# Mutating a nanobody against an amidase domain protein

Our target is an N-acetylmuramoyl-L-alanine amidase domain-containing protein from Lactobacillaceae.

Here is its sequence: MEYRYGKPEGVVVHETANYNDSISGEINYAMNHYNSAFVHSYVDDSRIINVANTDLKCWGSGGGGNARFVQFEQVEVHSADSFASEVNNAAYYTAYLLNKYGLGVQTEQNGSGTIWSHHNVSQNLVDTDHTDPDGYWTTNANSFFGTGYNMATFTELVEYYYVQF

And here is our starting nanobody, numbered sequentially along the chain: QVQLVESGGGSVQAGGSLRLSCAASGSISKFSFMGWYRQAPGKQRELVAAILAFILKLYADFVKGRFTISRDNAKNTVYLQMNSLKPEDTAVYYCKAKSDFDMEEFEAERYWGQGTQVTVSS

The predicted pose of the binder on its target:
């Protein structure tokens, strides 16, 4: 199934909202429920695992998001080390995808941009109530490091990696 | 292969300061993730501080305000300035670096230093 204009227009970052599962467990679940929902890739502190061709759309965020975006999940991790590693890997992978498809680096603003959260998609493209990864990032950055981590912080890391390509 | 060369460990009295250094060398010339970890006797290794993408600095709560991570990009070296040291800071300190992902494998290599002892006496 092709994107609405034949290639992706950006990237959507998700998180799995499953505290007690591993990347392997999340992938196994997705493979058993493939007809309901899936994303292109999964990220944890160690790996980026691609489970679907990014040249073709997935169905992870509703019709408007699915028609436009490469999508990946961050698996919930439980230590300062793992969280730091995971947010780094997610930013690197986002930059890689943006470079792969000749897209710039632009956080979603008023329905436009190349980097979207699942929360941004829910607010601006589909009428749903998803808020990920906002709470996952905020809670863990504060708990482990006493700091904030949000879409703006994420985009700064993505920009750094993007200019290295 | 990448080598991480740690230096600056030693013994100090409580309230003292030390500066640890970790220089990366070898075939990989840049690391987008570098960090300091410590392991006290009978405890698990724990993150002390990390620097991501050369710009984002993260600190464990137990060292915040006392330790500072920094990087010299020209030397590919990461530093840990440790001030106001306490006996509970006694540990072996390790440097960690992660290479950039190989685009075909999507798994970054992790490299550890051999560790340097920090001993803080009361």

Every structure and every change in binding we discuss comes from a model's prediction, not from measurement.

## Round 1: Y59F

We begin in the binder's CDR2. With Y59F, the predicted hold on the target is essentially unchanged. Tyrosine only grazes the target's F144 and F145, and phenylalanine does the same, so the hydroxyl seems dispensable. Elsewhere, binder F106 loses touch with target Y93. The starting design remains our template, the best design so far and the one we mutate next.

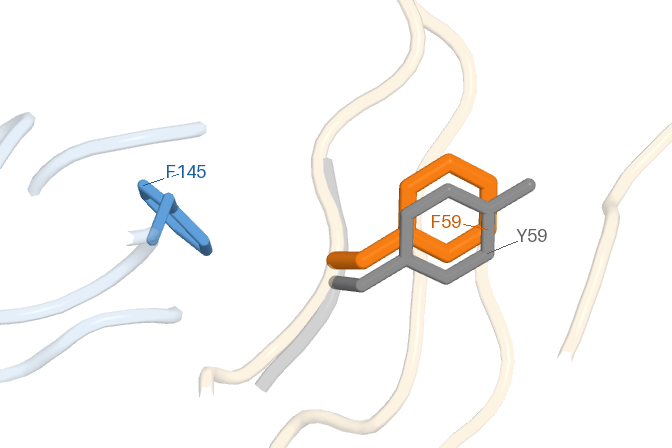
Here is Y59F beside target F145, with the old side chain in gray, the new one in orange and the target in blue. The close-ups each come from a single predicted structure, whose polar contacts are dashed; the description keeps to bonds found in a majority of the models.

## Round 2: S32Y

Now to CDR1, where the modelled interaction between the target and the S32Y variant suffers. The small serine rests against target Y161. With tyrosine, the binder cannot be placed reliably, so we have no new contacts to read. Perhaps there is too little room for a ring.

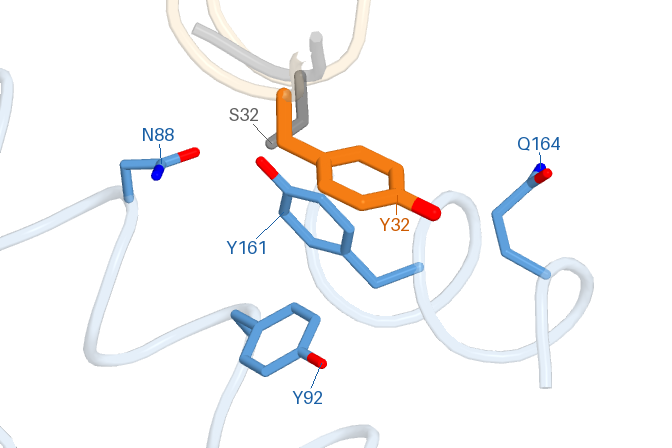
We see S32Y with target residues N88, Y92, Y161 and Q164.

## Round 3: A53V

Set against the template, A53V underperforms in predicted binding. This CDR2 alanine lies against Y160 and Y161 on a target helix. Valine adds just two methyl groups, yet the arrangement of the complex becomes uncertain. A snug fit that cannot take a branched side chain is one plausible reason.

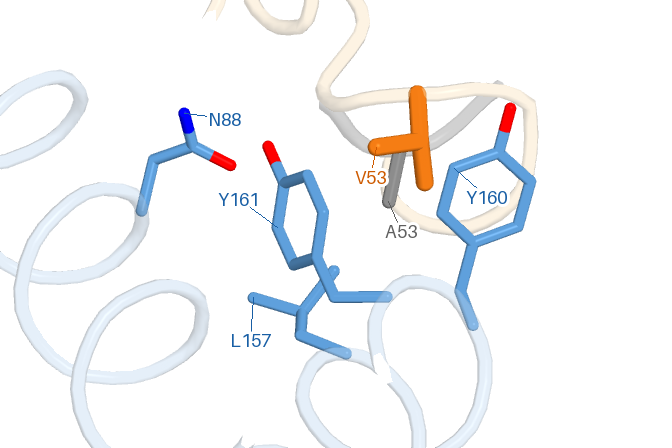
A53V is shown with the target's N88, L157, Y160 and Y161.

## Round 4: L52Q

There is reason to expect that L52Q makes binding to the target much weaker. The leucine, also in CDR2, touches both N88 and L157 of the target, while the glutamine variant yields no trustworthy pose. We can suspect the cost of burying a polar amide where a hydrocarbon used to sit.

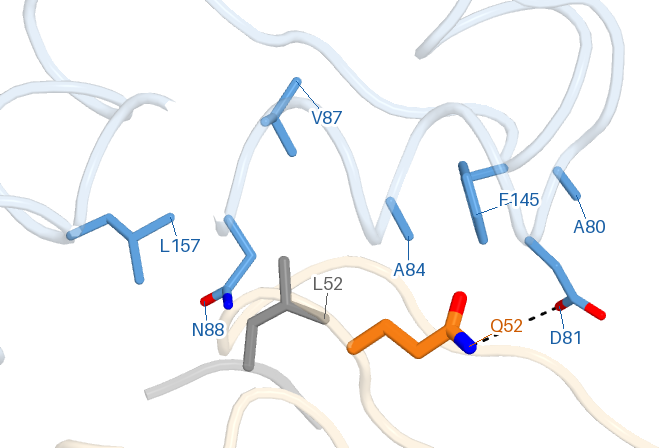
This view places L52Q among target residues including A84, V87, N88 and L157.

## Round 5: F33H

The F33H mutation compromises predicted affinity for the target. In the template, this CDR1 phenylalanine leans on the target's helical residues A84 and N88. With histidine, we get no dependable picture of the complex. Histidine is still aromatic, but its smaller, more polar ring may cover this surface less well.

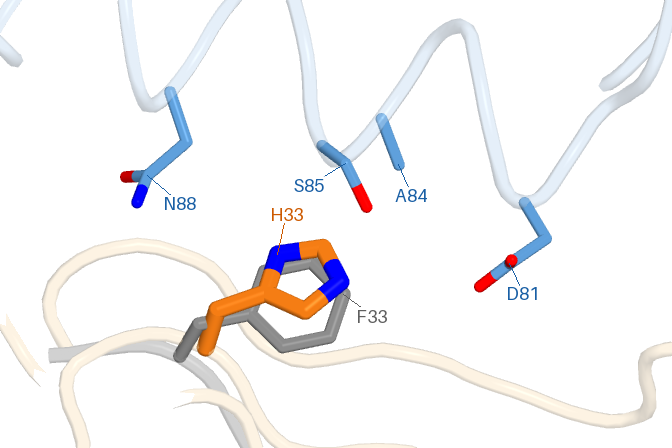
F33H appears alongside target D81, A84, S85 and N88.

## Round 6: F101W

We turn to CDR3. With F101W, the binder's computed hold on the target tightens greatly. Phenylalanine contacts target I48, N89 and Y92. Tryptophan keeps all three, reaches the target's loop residues S46 and R47, and adds a hydrogen bond to N89 and a backbone hydrogen bond to Y92. Its larger ring system offers more surface and an NH donor, which probably suits this partly polar patch.

Elsewhere, binder R110 trades a hydrogen bond to the backbone of target D45 for one to that of S46, and binder F106 leaves target Y93. We carry F101W forward in the template.

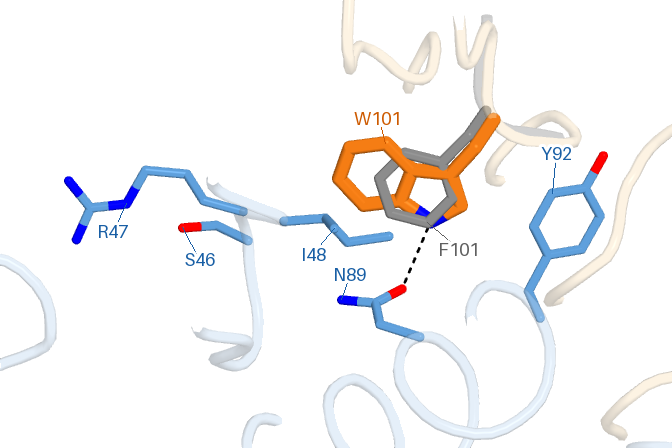
Here we view F101W with target S46, R47, I48, N89 and Y92.

## Round 7: M103F

The predicted interaction suffers in the M103F variant. At this CDR3 position, methionine and phenylalanine touch the same target residues: I48, Y92, Y93 and Y96. But binder W101 loses its backbone hydrogen bond to target Y92, and binder R110 loses its bond to the backbone of target S46. A rigid ring may nudge the loop where flexible methionine adapts, and we keep the methionine.

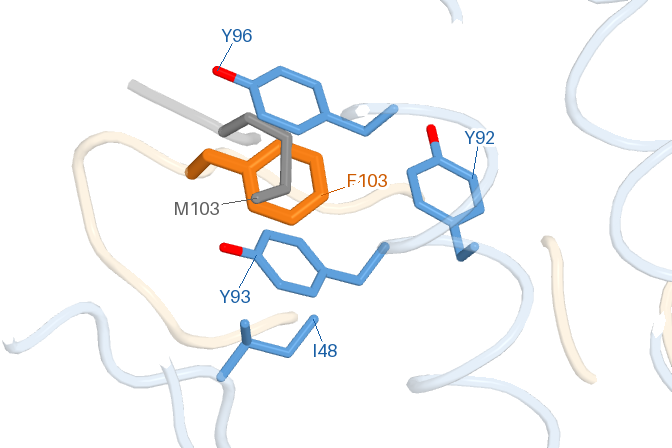
M103F is drawn with the target's I48, Y92, Y93 and Y96.

## Round 8: F54D

Back in CDR2, F54D outperforms the template in modelled binding. Phenylalanine lies against target Y160, and so does aspartate. Meanwhile, binder S32 gains a backbone hydrogen bond to target N88, and binder F33 gives up its contact with that residue.

The ring, then, appears unnecessary. A charged group may be more comfortable here if water can reach it, or the benefit may come from the adjustment in CDR1. F54D joins F101W in the template.

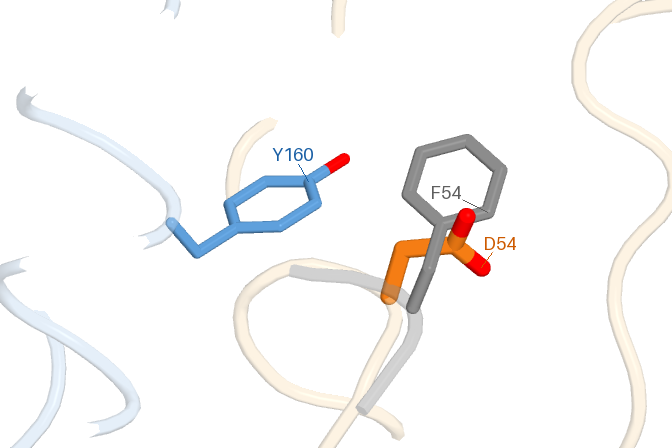
This close-up shows F54D and target Y160.

## Round 9: W101F

We have reason to expect that W101F, which restores the original CDR3 residue, makes binding much weaker. Phenylalanine retains target I48, N89 and Y92, but loses the reach to S46 and R47 and the hydrogen bond to N89. So the predicted advantage of tryptophan holds with or without F54D, and W101 stays.

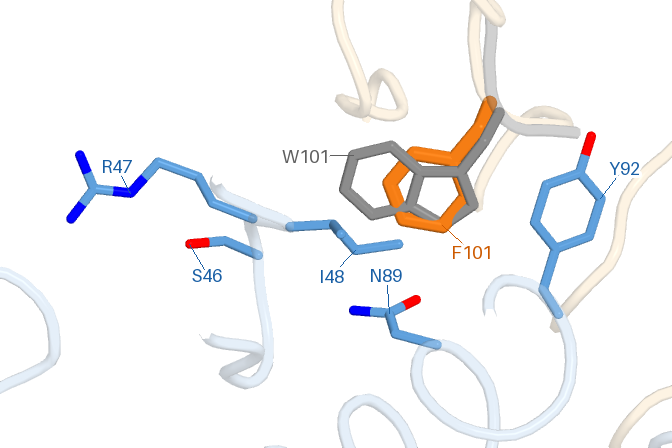
W101F is pictured with target S46, R47, I48, N89 and Y92.

## Round 10: L58F

The L58F mutation leaves predicted affinity about where it is. This CDR2 leucine sits against target A84 and F145. Phenylalanine keeps both and adds V87, T147 and Y149, while binder L56 loses its contact with target L157. Those changes may offset each other. Notice that touching more residues need not improve a design. The template keeps its leucine.

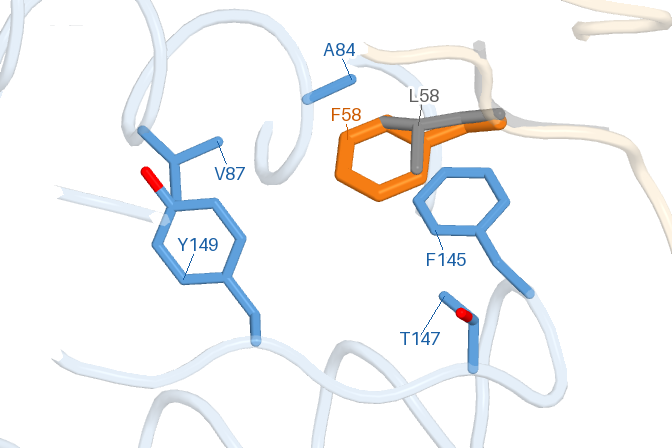
Around L58F we see target A84, V87, F145, T147 and Y149.

## Round 11: F33S

With F33S, the binder's hold is predicted to loosen. In the current template, the CDR1 ring covers target A84 and S85. Serine merely brushes target N88, and binder L52 also parts from target L157. Serine is presumably too short to fill the space the ring leaves.

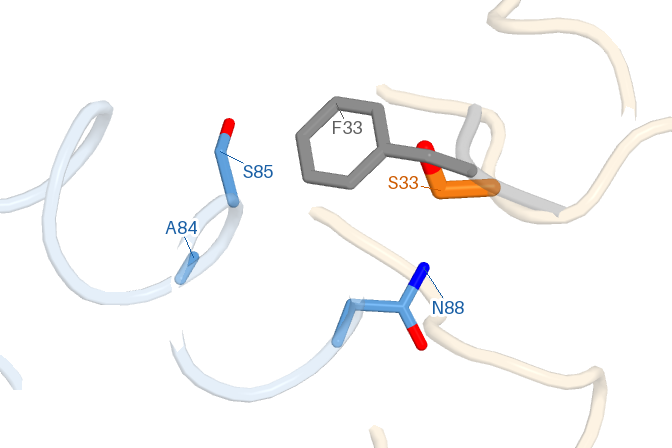
F33S is shown next to target A84, S85 and N88.

## Round 12: L58T

The computed interaction between the target and the L58T variant suffers badly. Leucine meets target A84 and F145, both nonpolar, whereas threonine leaves the binder's placement in doubt. Since phenylalanine is tolerated here, the likely trouble is threonine's shorter reach and polar hydroxyl.

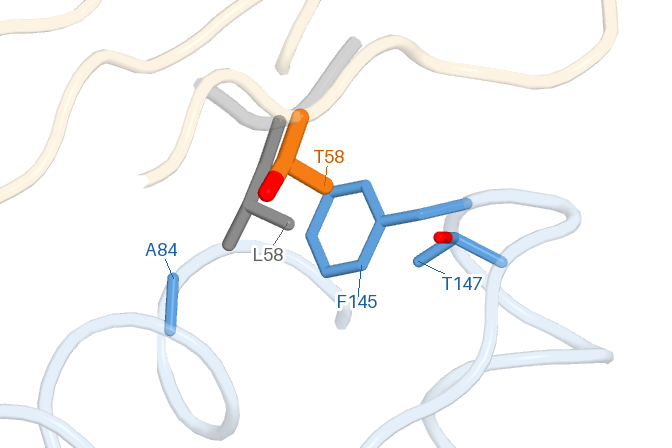
Here is L58T with the target's A84, F145 and T147.

## Round 13: D100Y

Compared with the template, D100Y falls far behind in predicted binding. The CDR3 aspartate rests on target Y92. Tyrosine keeps that contact and even forms hydrogen bonds to target N88 and N89. However, binder S32 loses its backbone bond to N88, and binder W101 loses touch with target S46. The bulky ring may win its new bonds by disturbing more valuable interactions.

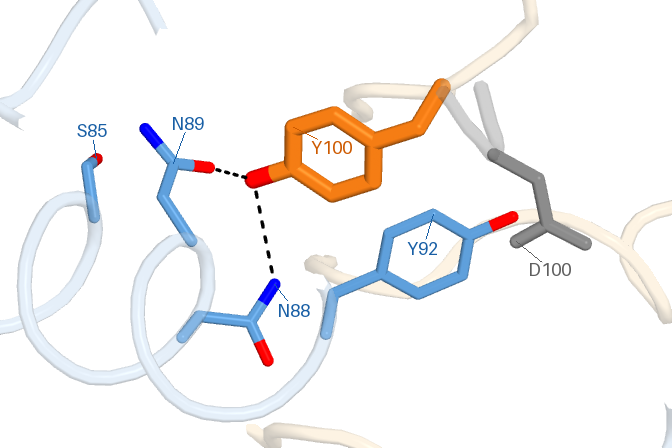
We see D100Y together with target S85, N88, N89 and Y92.

## Round 14: Y59W

We can expect Y59W, in CDR2, to make binding much weaker. Like tyrosine, tryptophan only skims target F144 and F145, so the contacts do not explain this result. A position that hardly meets the target can still be sensitive to mutation.

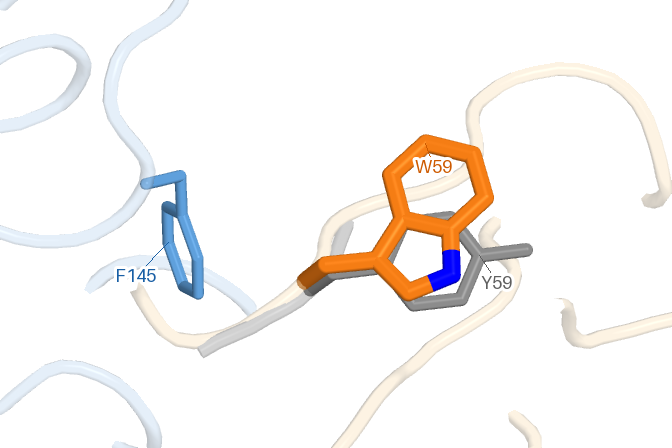
Y59W appears here beside target F145.

## Round 15: L52I

The L52I mutation compromises modelled affinity. In this template, leucine touches target A84, N88 and L157, and isoleucine keeps only the last two. Binder F33 regains target N88, but binder S32 loses its backbone hydrogen bonds to target N88 and Y161, and binder D54 comes away from target Y160.

Isoleucine is just as greasy as leucine but branches closer to the backbone. Taken with L52Q, this suggests that both shape and hydrophobicity matter here.

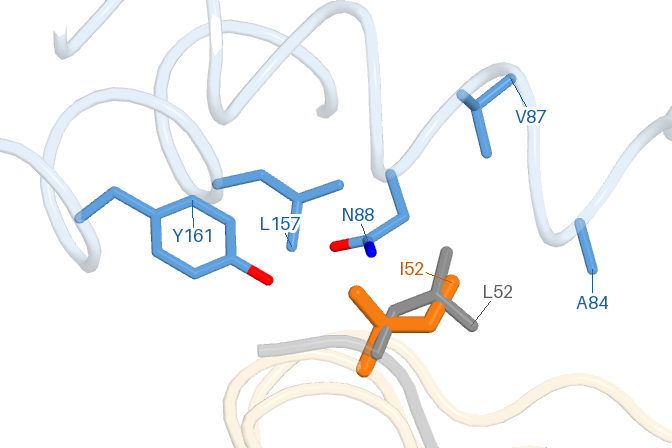
This view shows L52I with target A84, V87, N88, L157 and Y161.

## Round 16: L58N

With L58N, the predicted hold on the target loosens sharply. In place of leucine's contacts with target A84 and F145, we have a complex too uncertain to interpret. Asparagine resembles leucine in outline but is polar, which supports the idea that this patch wants a hydrophobic partner.

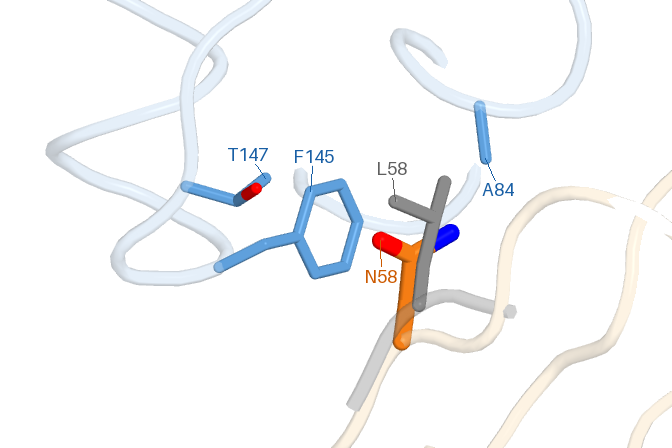
L58N is drawn alongside target A84, F145 and T147.

## Round 17: F33V

In the F33V variant, the modelled interaction suffers heavily. Valine touches target N88 instead of A84 and S85. Binder S32 loses its backbone hydrogen bond to N88, and the binder's framework residue K64 loses its bond to the backbone of target G146.

With histidine, serine and valine all falling short, we can infer a preference for a broad, nonpolar ring. The contacts do not settle why valine fares worse than serine.

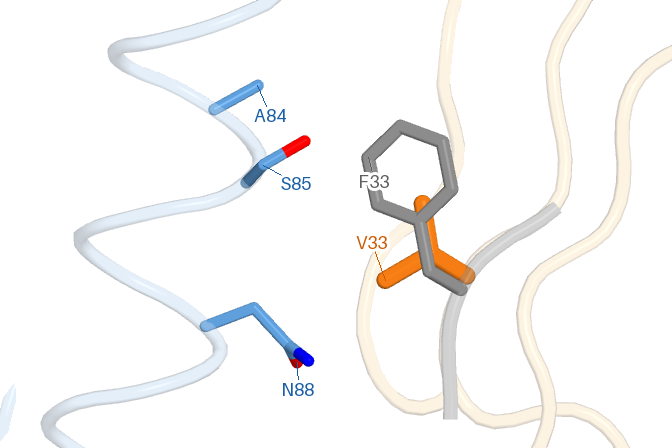
Here we have F33V with target A84, S85 and N88.

## What this target wants from a binder

Our best design carries F54D and F101W. Its predicted binding is far better than the starting nanobody's, and its interface is modelled with moderate confidence.

Here is its sequence: QVQLVESGGGSVQAGGSLRLSCAASGSISKFSFMGWYRQAPGKQRELVAAILADILKLYADFVKGRFTISRDNAKNTVYLQMNSLKPEDTAVYYCKAKSDWDMEEFEAERYWGQGTQVTVSS

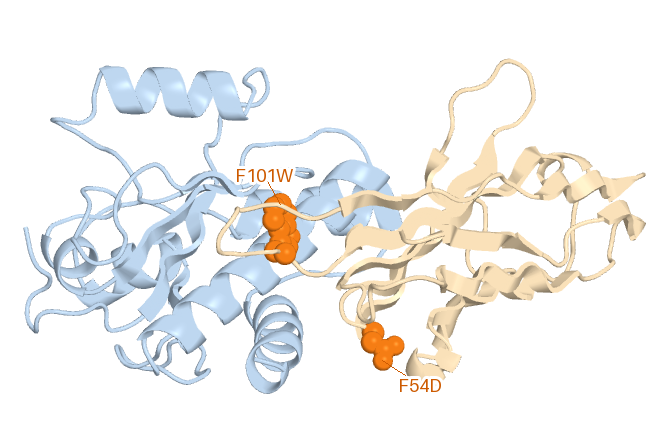
The whole final complex shows the target in pale blue and the binder in pale orange, with the side chains changed by F54D and F101W as orange spheres.

So what do the predictions favor? In the binder's CDR3, they favor tryptophan at 101, spanning target S46, R47, I48 and Y92 while hydrogen bonding to N89. Beside it, they prefer the binder's D100 and flexible M103 to the aromatic replacements we tried.

Around target A84, they favor well-fitted hydrophobic side chains on the binder: phenylalanine at 33, leucine at 52, and leucine or phenylalanine at 58. Against target Y160 and Y161, they favor the binder's small S32 and A53, with aspartate over phenylalanine at 54. The model also pairs target D81 with binder K96 through a salt bridge and with binder Y37 through a hydrogen bond, though no round tests these.

As for what to avoid in the binder, the predictions argue against polar residues at 33, 52 and 58, branching near the backbone at those same positions, extra bulk at 32, 53 and 100, and tryptophan at 59. They favor added contact where it leaves the binder's other important interactions in place.